# Mutating a minibinder against a Streptococcus DUF1033 family protein

Target, a DUF1033 family protein from Streptococcus: MYQVVELYGAFEPWWFLDDWKDDIIKVQHYDTFDEAMSAFKKQWTHLRVSHPFYKSRASLLAAFWDTKHQTWCDDCEESLQEYHSLALLKNWEELPEDEHQQQFERRNDPVRPLSACQLKKIG

Starting binder: MTYEEKVARGESLVAELRRLPPEDRPAFFQRLVAFLKEAANESSNRLPFARLHREAMEIMDAQ

A model of the two together, with the target as the first chain:
């Protein structure tokens, strides 16, 4: 069972803090990786076109943002960057490495504009 | 450990990650991330830990 999950909040999808599901805005369930992958690609492309910045991982976790979209944080006493994020999960967990898709290891973040490299050994 | 001590420890760990040779970074990075997640889960203001996590990821991505 696979889940294509959309999130909206102040933290990237690869954190998985204890309360990470509080940021979920949409979930779609699929029986097969191929169906989930097709749905993920469609939404990834839509978010990529509608946001000026993104970072996407081979693990099929992606964050999309616009610097104009920020939310005040009382506890922090500052504004936080909001991320519209996308995740393809297997049984609500990160994909095993044999399902990672290297072509999704990409970004246009100004800090690292050439980052299309393999990151499998990090995680 | 106080909140301020957790932030300072996170800063120190990121500095150590930057000093490590690339072959030693993966195991240390896993421990660093585990610390940052625990600190963030225990805190109402998670932003310093999120920023340190981003910095650590950039160190790994740059190698």
């Amino acid at each position: 069972m696979y889940q294509v999950v959309e999130l909206y909040g102040a933290f990237e999808p690869w954190w998985f803090l204890d309360d990470w599901k509080d940021d979920i805005i949409k979930v779609q369930h699929y029986d097969t990786f191929d169906e989930a992958m097709s749905a993920f690609k469609k939404q990834w492309t839509h978010l990529r076109v509608s946001h000026p910045f993104y970072k996407s991982r081979a693990s099929l976790l992606a964050a999309f943002w616009d610097t104009k979209h920020q939310t005040w944080c009382d506890d922090c006493e500052e504004s936080l960057q909001e991320y519209h994020s996308l995740a393809l999960l297997k049984n609500w967990e990160e994909l095993p490495e044999d399902e990672h898709q290297q072509q999704f290891e990409r970004r246009n973040d100004p800090v690292r504009p050439l980052s299309a490299c393999q990151l499998k050994k990090i995680g | 450990m106080t909140y301020e001590e957790k932030v300072a420890r996170g800063e120190s760990l990121v500095a150590e990650l930057r000093r490590l040779p690339p072959e030693d970074r993966p195991a240390f990075f896993q421990r660093l991330v585990a610390f940052l997640k625990e600190a963030a889960n225990e805190s109402s203001n998670r932003l310093p830990f999120a920023r340190l996590h981003r910095e650590a990821m950039e160190i790994m991505d740059a190698q």

All structures and binding outcomes described here are computed, not measured.

## Round 1: Pro26 to Phe, Lys37 to Trp, Ser44 to Tyr, Arg54 to Asn

When you put these mutations into the binder, predicted affinity falls sharply, and no reliable complex forms. In the parent sequence, Lys37 (helix 2) hydrogen-bonds to the backbone of target Trp15, Ser44 (loop) touches target Asp75, and Arg54 (helix 3) pairs with target Glu12; Pro26 makes no lasting contact. Added bulk and lost positive charge may both contribute.

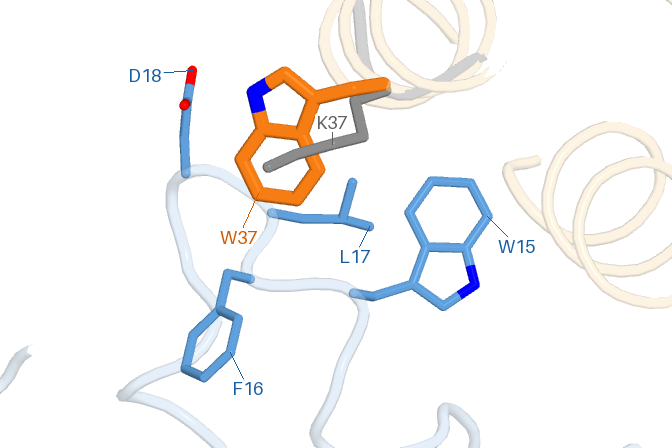
Lys37 to Trp, overlaid on the earlier pose near target Trp15 and Leu17, with the old side chain gray, the new orange and target residues blue. Throughout, dashed lines are the polar contacts of just the one model drawn; the text follows the consensus of the predictions, so the two can differ.

## Round 2: Lys37 to Phe, Leu47 to Met, Arg51 to Leu, Arg54 to Lys

Once these are in the sequence, expected affinity is much lower, and the pose is uncertain. Phenylalanine cannot donate a side-chain hydrogen bond as Lys37 can, and leucine cannot replace Arg51's salt bridge to target Glu78. Either loss could matter.

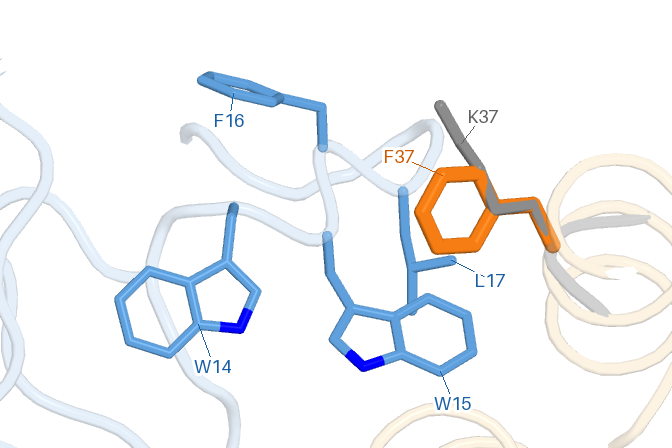
Lys37 to Phe, overlaid on the earlier pose near target Trp15 and Leu17.

## Round 3: Phe49 to Tyr, Ala50 to Gly

The predicted effect of this pair on binding is unfavorable. In helix 3, position 49 only grazes target Trp15 either way, while position 50 largely loses its packing against target Phe11 and Trp15. Removing alanine's methyl group probably leaves a gap, and glycine may also weaken the helix.

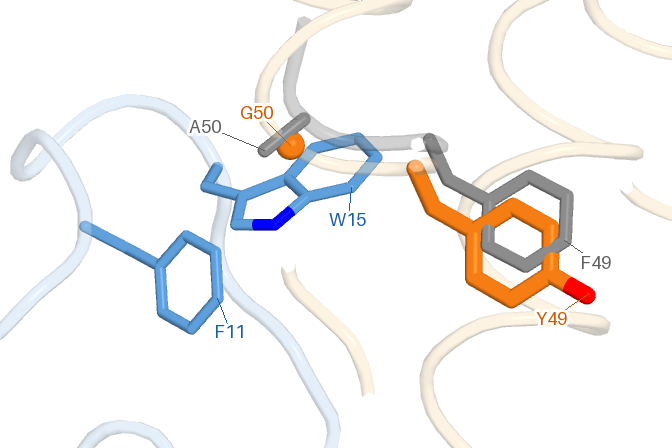
Ala50 to Gly and Phe49 to Tyr beside target Phe11 and Trp15.

## Round 4: Lys37 to Arg, Arg51 to Lys

With these swaps, the binder's modelled hold on the target tightens. Both preserve positive charge: Arg37 keeps the hydrogen bond to target Trp15, and Lys51 the bridge to target Glu78. Binder Asn45 gains a hydrogen bond to the backbone of target Asp75, suggesting a better fit. This becomes the parent sequence.

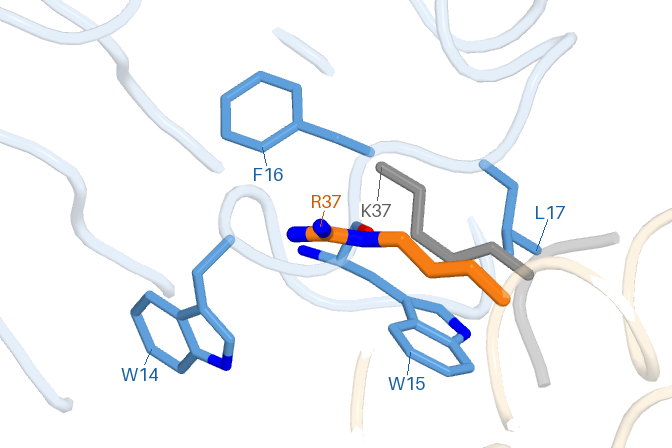
Lys37 to Arg beside target Trp15 and Leu17.

## Round 5: Ala15 to Ile, Arg18 to Leu, Glu55 to Lys, Asp61 to Asn

As long as these are included, the binder is predicted to fall far behind the parent sequence. Ile15 and Leu18 (helix 1) newly reach target Leu119, and binder Lys55 reaches target Leu114 and Ile122. However, neutralizing Asp61 (helix 3) removes salt bridges to target Lys55, Arg57 and Arg107, which may outweigh that packing.

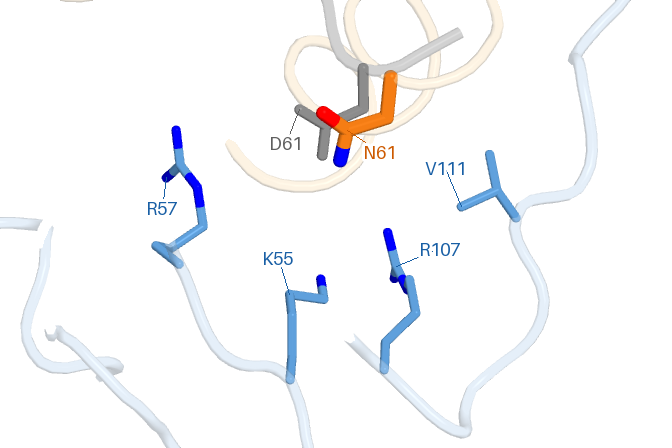
Asp61 to Asn near target Lys55, Arg57 and Arg107.

## Round 6: Glu11 to Leu, His53 to Trp, Glu55 to Met, Glu58 to Ile

Putting these into the binder lowers predicted affinity steeply. The pose moves, with Leu11 against target Ile122 and both Met55 and Ile58 against target Leu114. Glu58's bridges to target Lys55 and Arg107 vanish, and although Trp53 still meets target Trp15, binder Leu36 and Arg37 stop packing there. The new hydrophobic contacts seem a poor exchange.

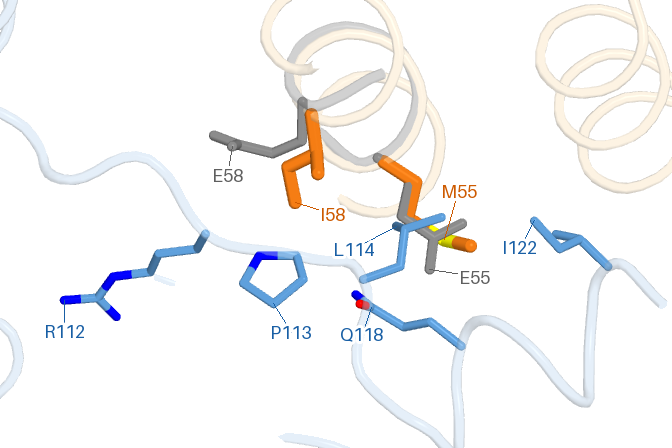
Glu58 to Ile and Glu55 to Met near target Pro113, Leu114 and Gln118, with the old binder overlaid on the new pose.

## Round 7: Asn45 to Phe, Ala50 to Glu

Once both are present, computed affinity is far lower, with no dependable pose. Phe45 cannot make asparagine's side-chain hydrogen bond to target Asp75. Glu50 brings negative charge to a site facing target Phe11 and near target Glu12, plausibly a mismatch with both.

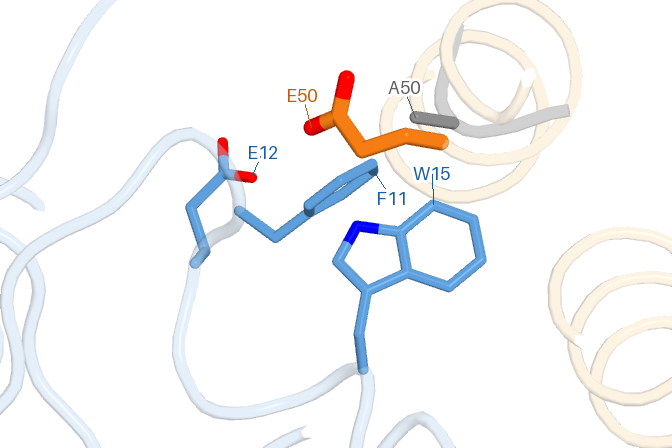
Ala50 to Glu near target Phe11, Glu12 and Trp15.

## Round 8: Ser44 to Arg, Arg46 to Lys

This pair has a favorable predicted effect on binding. Ser44 only brushes target Asp75, whereas the long, positive Arg44 packs against it and forms a salt bridge. That may outweigh the change at position 46 (helix 3), which keeps target Phe11 but loses target Leu17 and the bridge to Asp19. Both mutations join the parent sequence.

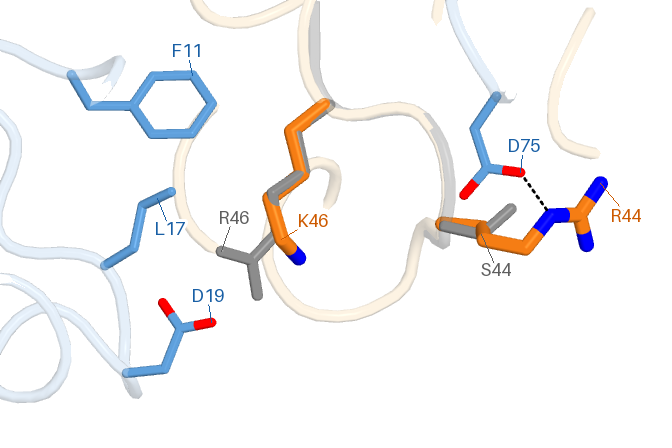
Arg46 to Lys and Ser44 to Arg with target Phe11, Leu17, Asp19 and Asp75.

## Round 9: Phe49 to His, Glu58 to Thr

With these mutations, the modelled hold loosens greatly. His49 stays marginal to target Trp15. Thr58 escapes a like-charge approach to target Asp109 but gives up the bridges to target Lys55 and Arg107, probably the larger effect.

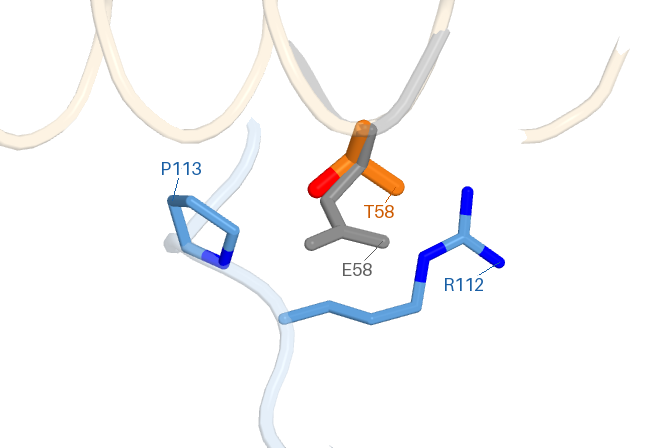
Glu58 to Thr near target Arg112 and Pro113, with the old binder overlaid on the new pose.

## Round 10: Ala40 to Val, Ala50 to Gln

While it carries this pair, the binder is expected to badly underperform the parent sequence. Val40 (helix 2) adds packing against target Phe11 and Trp15, and Gln50 hydrogen-bonds to target Ala10 and Glu12. Yet binder Glu58 loses its bridge to target Lys55, and Arg54 its packing against target Glu12. The larger side chains may unsettle helix 3.

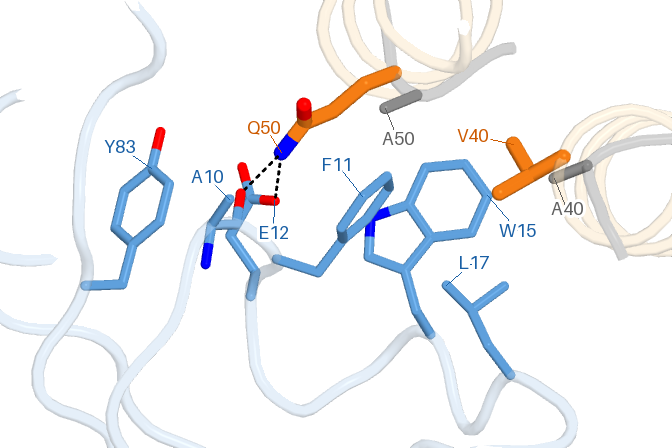
Ala50 to Gln and Ala40 to Val among target Phe11, Glu12, Trp15 and Leu17.

## Round 11: Leu36 to Tyr, Phe49 to Leu

When you introduce these, predicted affinity drops sharply. Tyr36 (helix 2) lies against target Trp15 as leucine does, and position 49 still hardly reaches it. The contacts do not explain the drop.

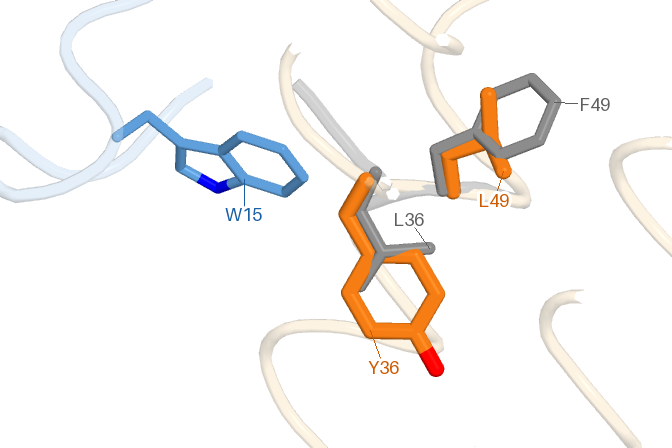
Leu36 to Tyr and Phe49 to Leu beside target Trp15.

## Round 12: Leu36 to Met, Arg44 to Asn, Lys46 to Ser, Lys51 to Met

Once these are in place, expected affinity is much lower, and the binder cannot be placed reliably. The mutations strip positive charge from a face that meets an acidic surface, including the partners of target Asp75 and Glu78. That is a likelier cause than the mild swap at position 36.

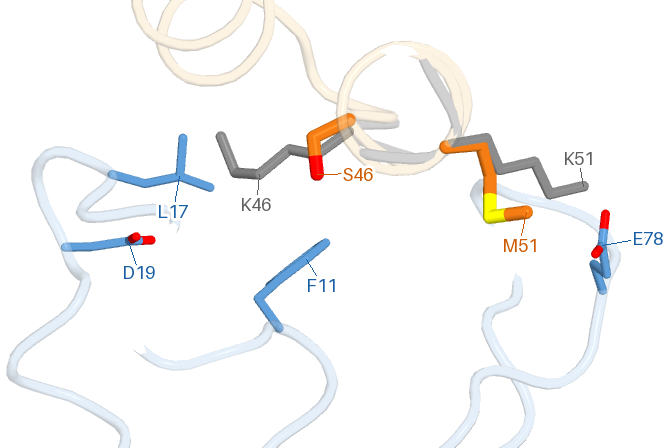
Lys46 to Ser and Lys51 to Met, overlaid on the earlier pose near target Phe11 and Glu78.

## Round 13: Val33 to Gln, Leu47 to Ile, Lys51 to Ile, His53 to Glu

The computed effect of this set is strongly unfavorable, leaving no credible pose. Ile51 cannot pair with target Glu78, and Glu53 puts charge where histidine packs against target Trp15. Ile47 also reshapes the side chain that meets target Cys76, Glu78 and Leu80. Their separate costs are unknown.

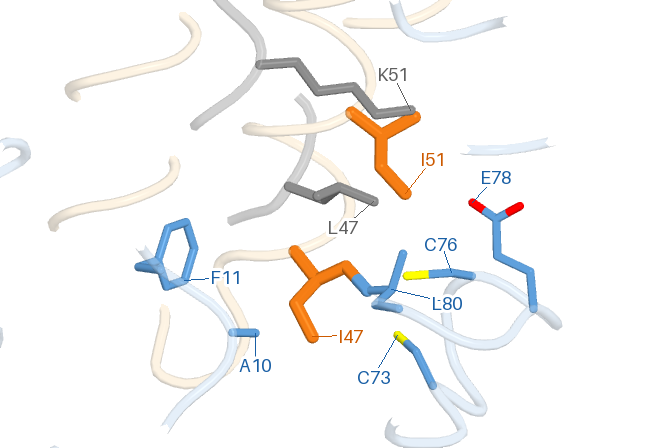
Leu47 to Ile and Lys51 to Ile near target Cys76, Glu78 and Leu80.

## Round 14: Arg37 to Val, Arg44 to His

With this pair, the predicted hold loosens markedly. Val37 touches target Trp15 and Leu17 but cannot make arginine's hydrogen bond, and His44 loses the bridge to target Asp75. The binder shifts, suggesting that these long, positive side chains help position it.

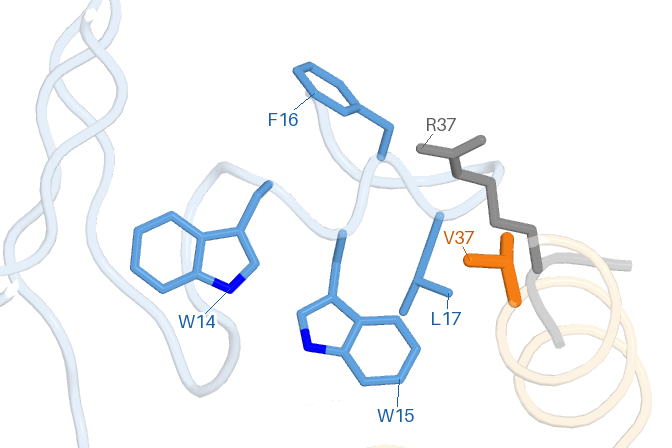
Arg37 to Val beside target Trp15 and Leu17.

## Round 15: Ala50 to Val, His53 to Met, Arg54 to Asp, Glu58 to Asp

As long as these are included, the binder is predicted to outbind the parent sequence. Val50 now packs against target Trp15 as well as Phe11, and Met53 against target Trp14 as well as Trp15. Binder Arg37 gains a hydrogen bond to target Trp14's backbone and a bridge to target Glu94.

There are costs: Asp54 places like charge near target Glu12, and Asp58 keeps target Arg107 but loses Lys55. Better packing on the aromatic loop may compensate. All four mutations enter the parent sequence.

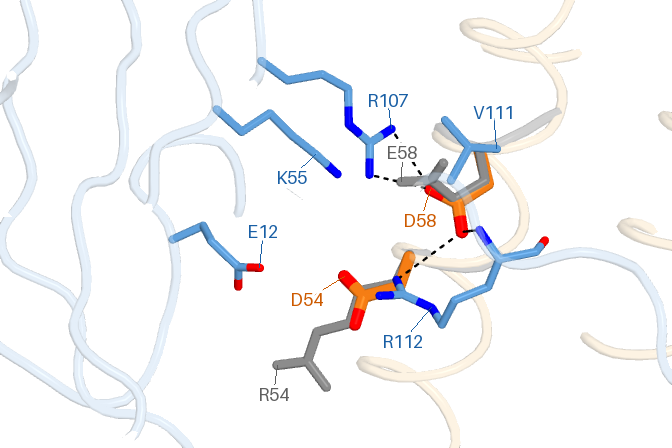
Glu58 to Asp and Arg54 to Asp near target Glu12, Lys55 and Arg107, with the old binder overlaid on the new pose.

## Round 16: Arg18 to Phe, Asn45 to Ser, Phe49 to Tyr, Val50 to Trp

When you add these, predicted affinity falls a long way. Trp50 spreads across target Ala10, Phe11, Glu12, Trp15 and Tyr83, but positions 18, 45 and 49 lose touch with the target, and Met53 leaves target Trp14. The large ring may prop the surfaces apart.

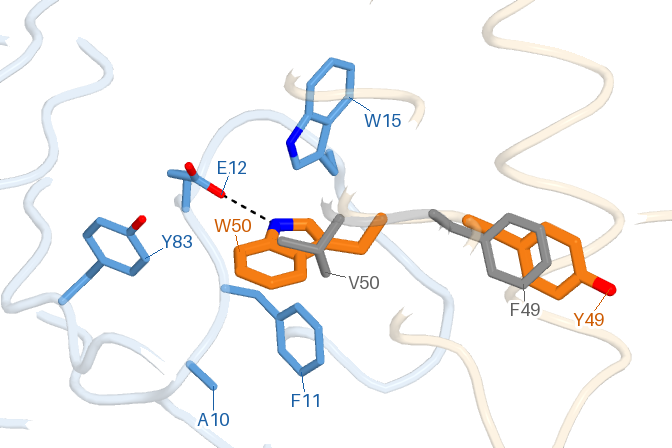
Val50 to Trp and Phe49 to Tyr near target Phe11, Trp15 and Tyr83.

## Round 17: Leu36 to Tyr, Arg44 to Gln

Once both are in, modelled affinity is far lower. They retain contact with target Trp15 and Asp75 respectively, but binder Arg18 leaves target Leu114 and Met53 leaves target Trp14. Tyr36 also appears in round 11, so its bulk is a suspect, as is the charge lost at position 44.

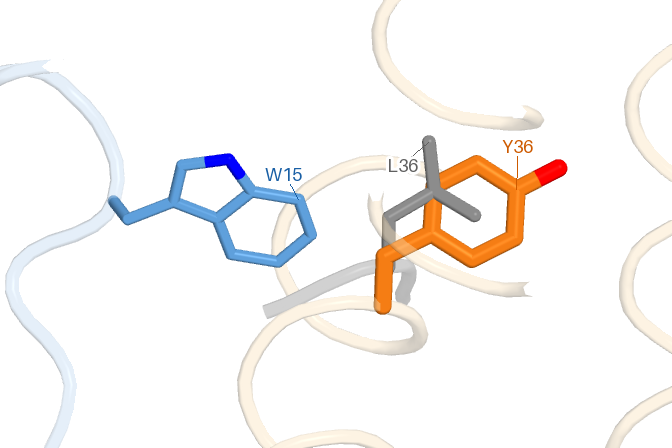
Leu36 to Tyr beside target Trp15.

## Round 18: Lys51 to Ala, Glu55 to Arg, Asp61 to Gln, Ala62 to Ser

The predicted effect of these mutations is unfavorable. The pose shifts, and Ala51 touches target Leu114 instead of bridging to Glu78. Gln61 trades salt bridges with target Arg57 and Arg107 for hydrogen bonds to target Ser56, Glu105 and Arg107, apparently too little compensation. Arg55 and Ser62 make little or no contact.

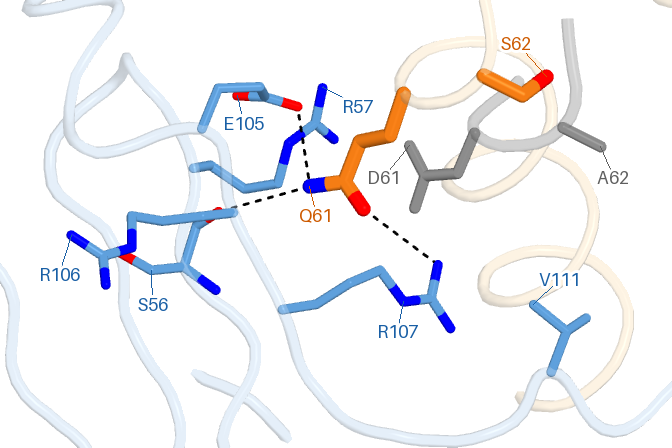
Asp61 to Gln and Ala62 to Ser near target Ser56, Arg57, Glu105 and Arg107.

## Round 19: Arg18 to Glu, Leu47 to Ser

With these two, the computed hold loosens greatly. Glu18 loses arginine's contact with target Leu114. Ser47 hydrogen-bonds to target Glu78 but gives up leucine's packing there and against Cys76, suggesting that this site needs hydrophobic volume.

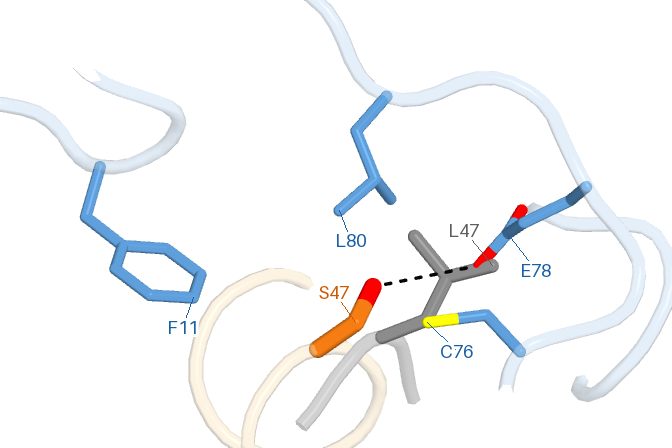
Leu47 to Ser near target Cys76, Glu78 and Leu80.

## The final design

The best design comes from round 15 and also carries the mutations of rounds 4 and 8. It has a confidently modelled interface and is predicted to bind far better than the starting binder.

Final binder: MTYEEKVARGESLVAELRRLPPEDRPAFFQRLVAFLREAANESRNKLPFVKLMDEAMDIMDAQ

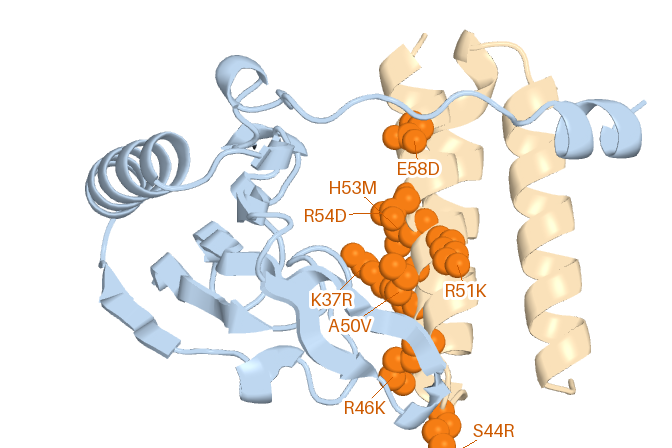
The final complex, with the target pale blue, the binder pale orange and side chains that differ from the start as orange spheres.

## What the predictions favor

Every round combines mutations, so these preferences are inferences. The target's aromatic loop of Phe11, Trp14 and Trp15 is best covered by small or medium hydrophobic side chains: binder Leu36, Ala40, Val50, Met53 and Met57. Beside them, binder Arg37 hydrogen-bonds to the loop's backbone, Lys46 packs against target Phe11 and Leu17, and Asn41 hydrogen-bonds to target Asp18.

Around target Asp75, Cys76 and Glu78, the predictions favor positive side chains at binder positions 44 and 51, with Asn45 and hydrophobic Leu47 between them. Target Arg57 and Arg107 call for acidic partners, supplied by binder Asp58 and Asp61. Not every salt bridge is needed, since the best design lacks the one from position 54 to target Glu12.

The predictions argue against removing the charge at binder positions 37, 51, 58 or 61, or replacing Arg44 with a neutral residue. They also disfavor tyrosine at 36 and glycine, large or polar residues at 50. Phe49 hardly touches the target, yet every variant replacing it fares worse. Extra packing near target Leu114 and Ile122 does not appear to make up for lost charge pairs.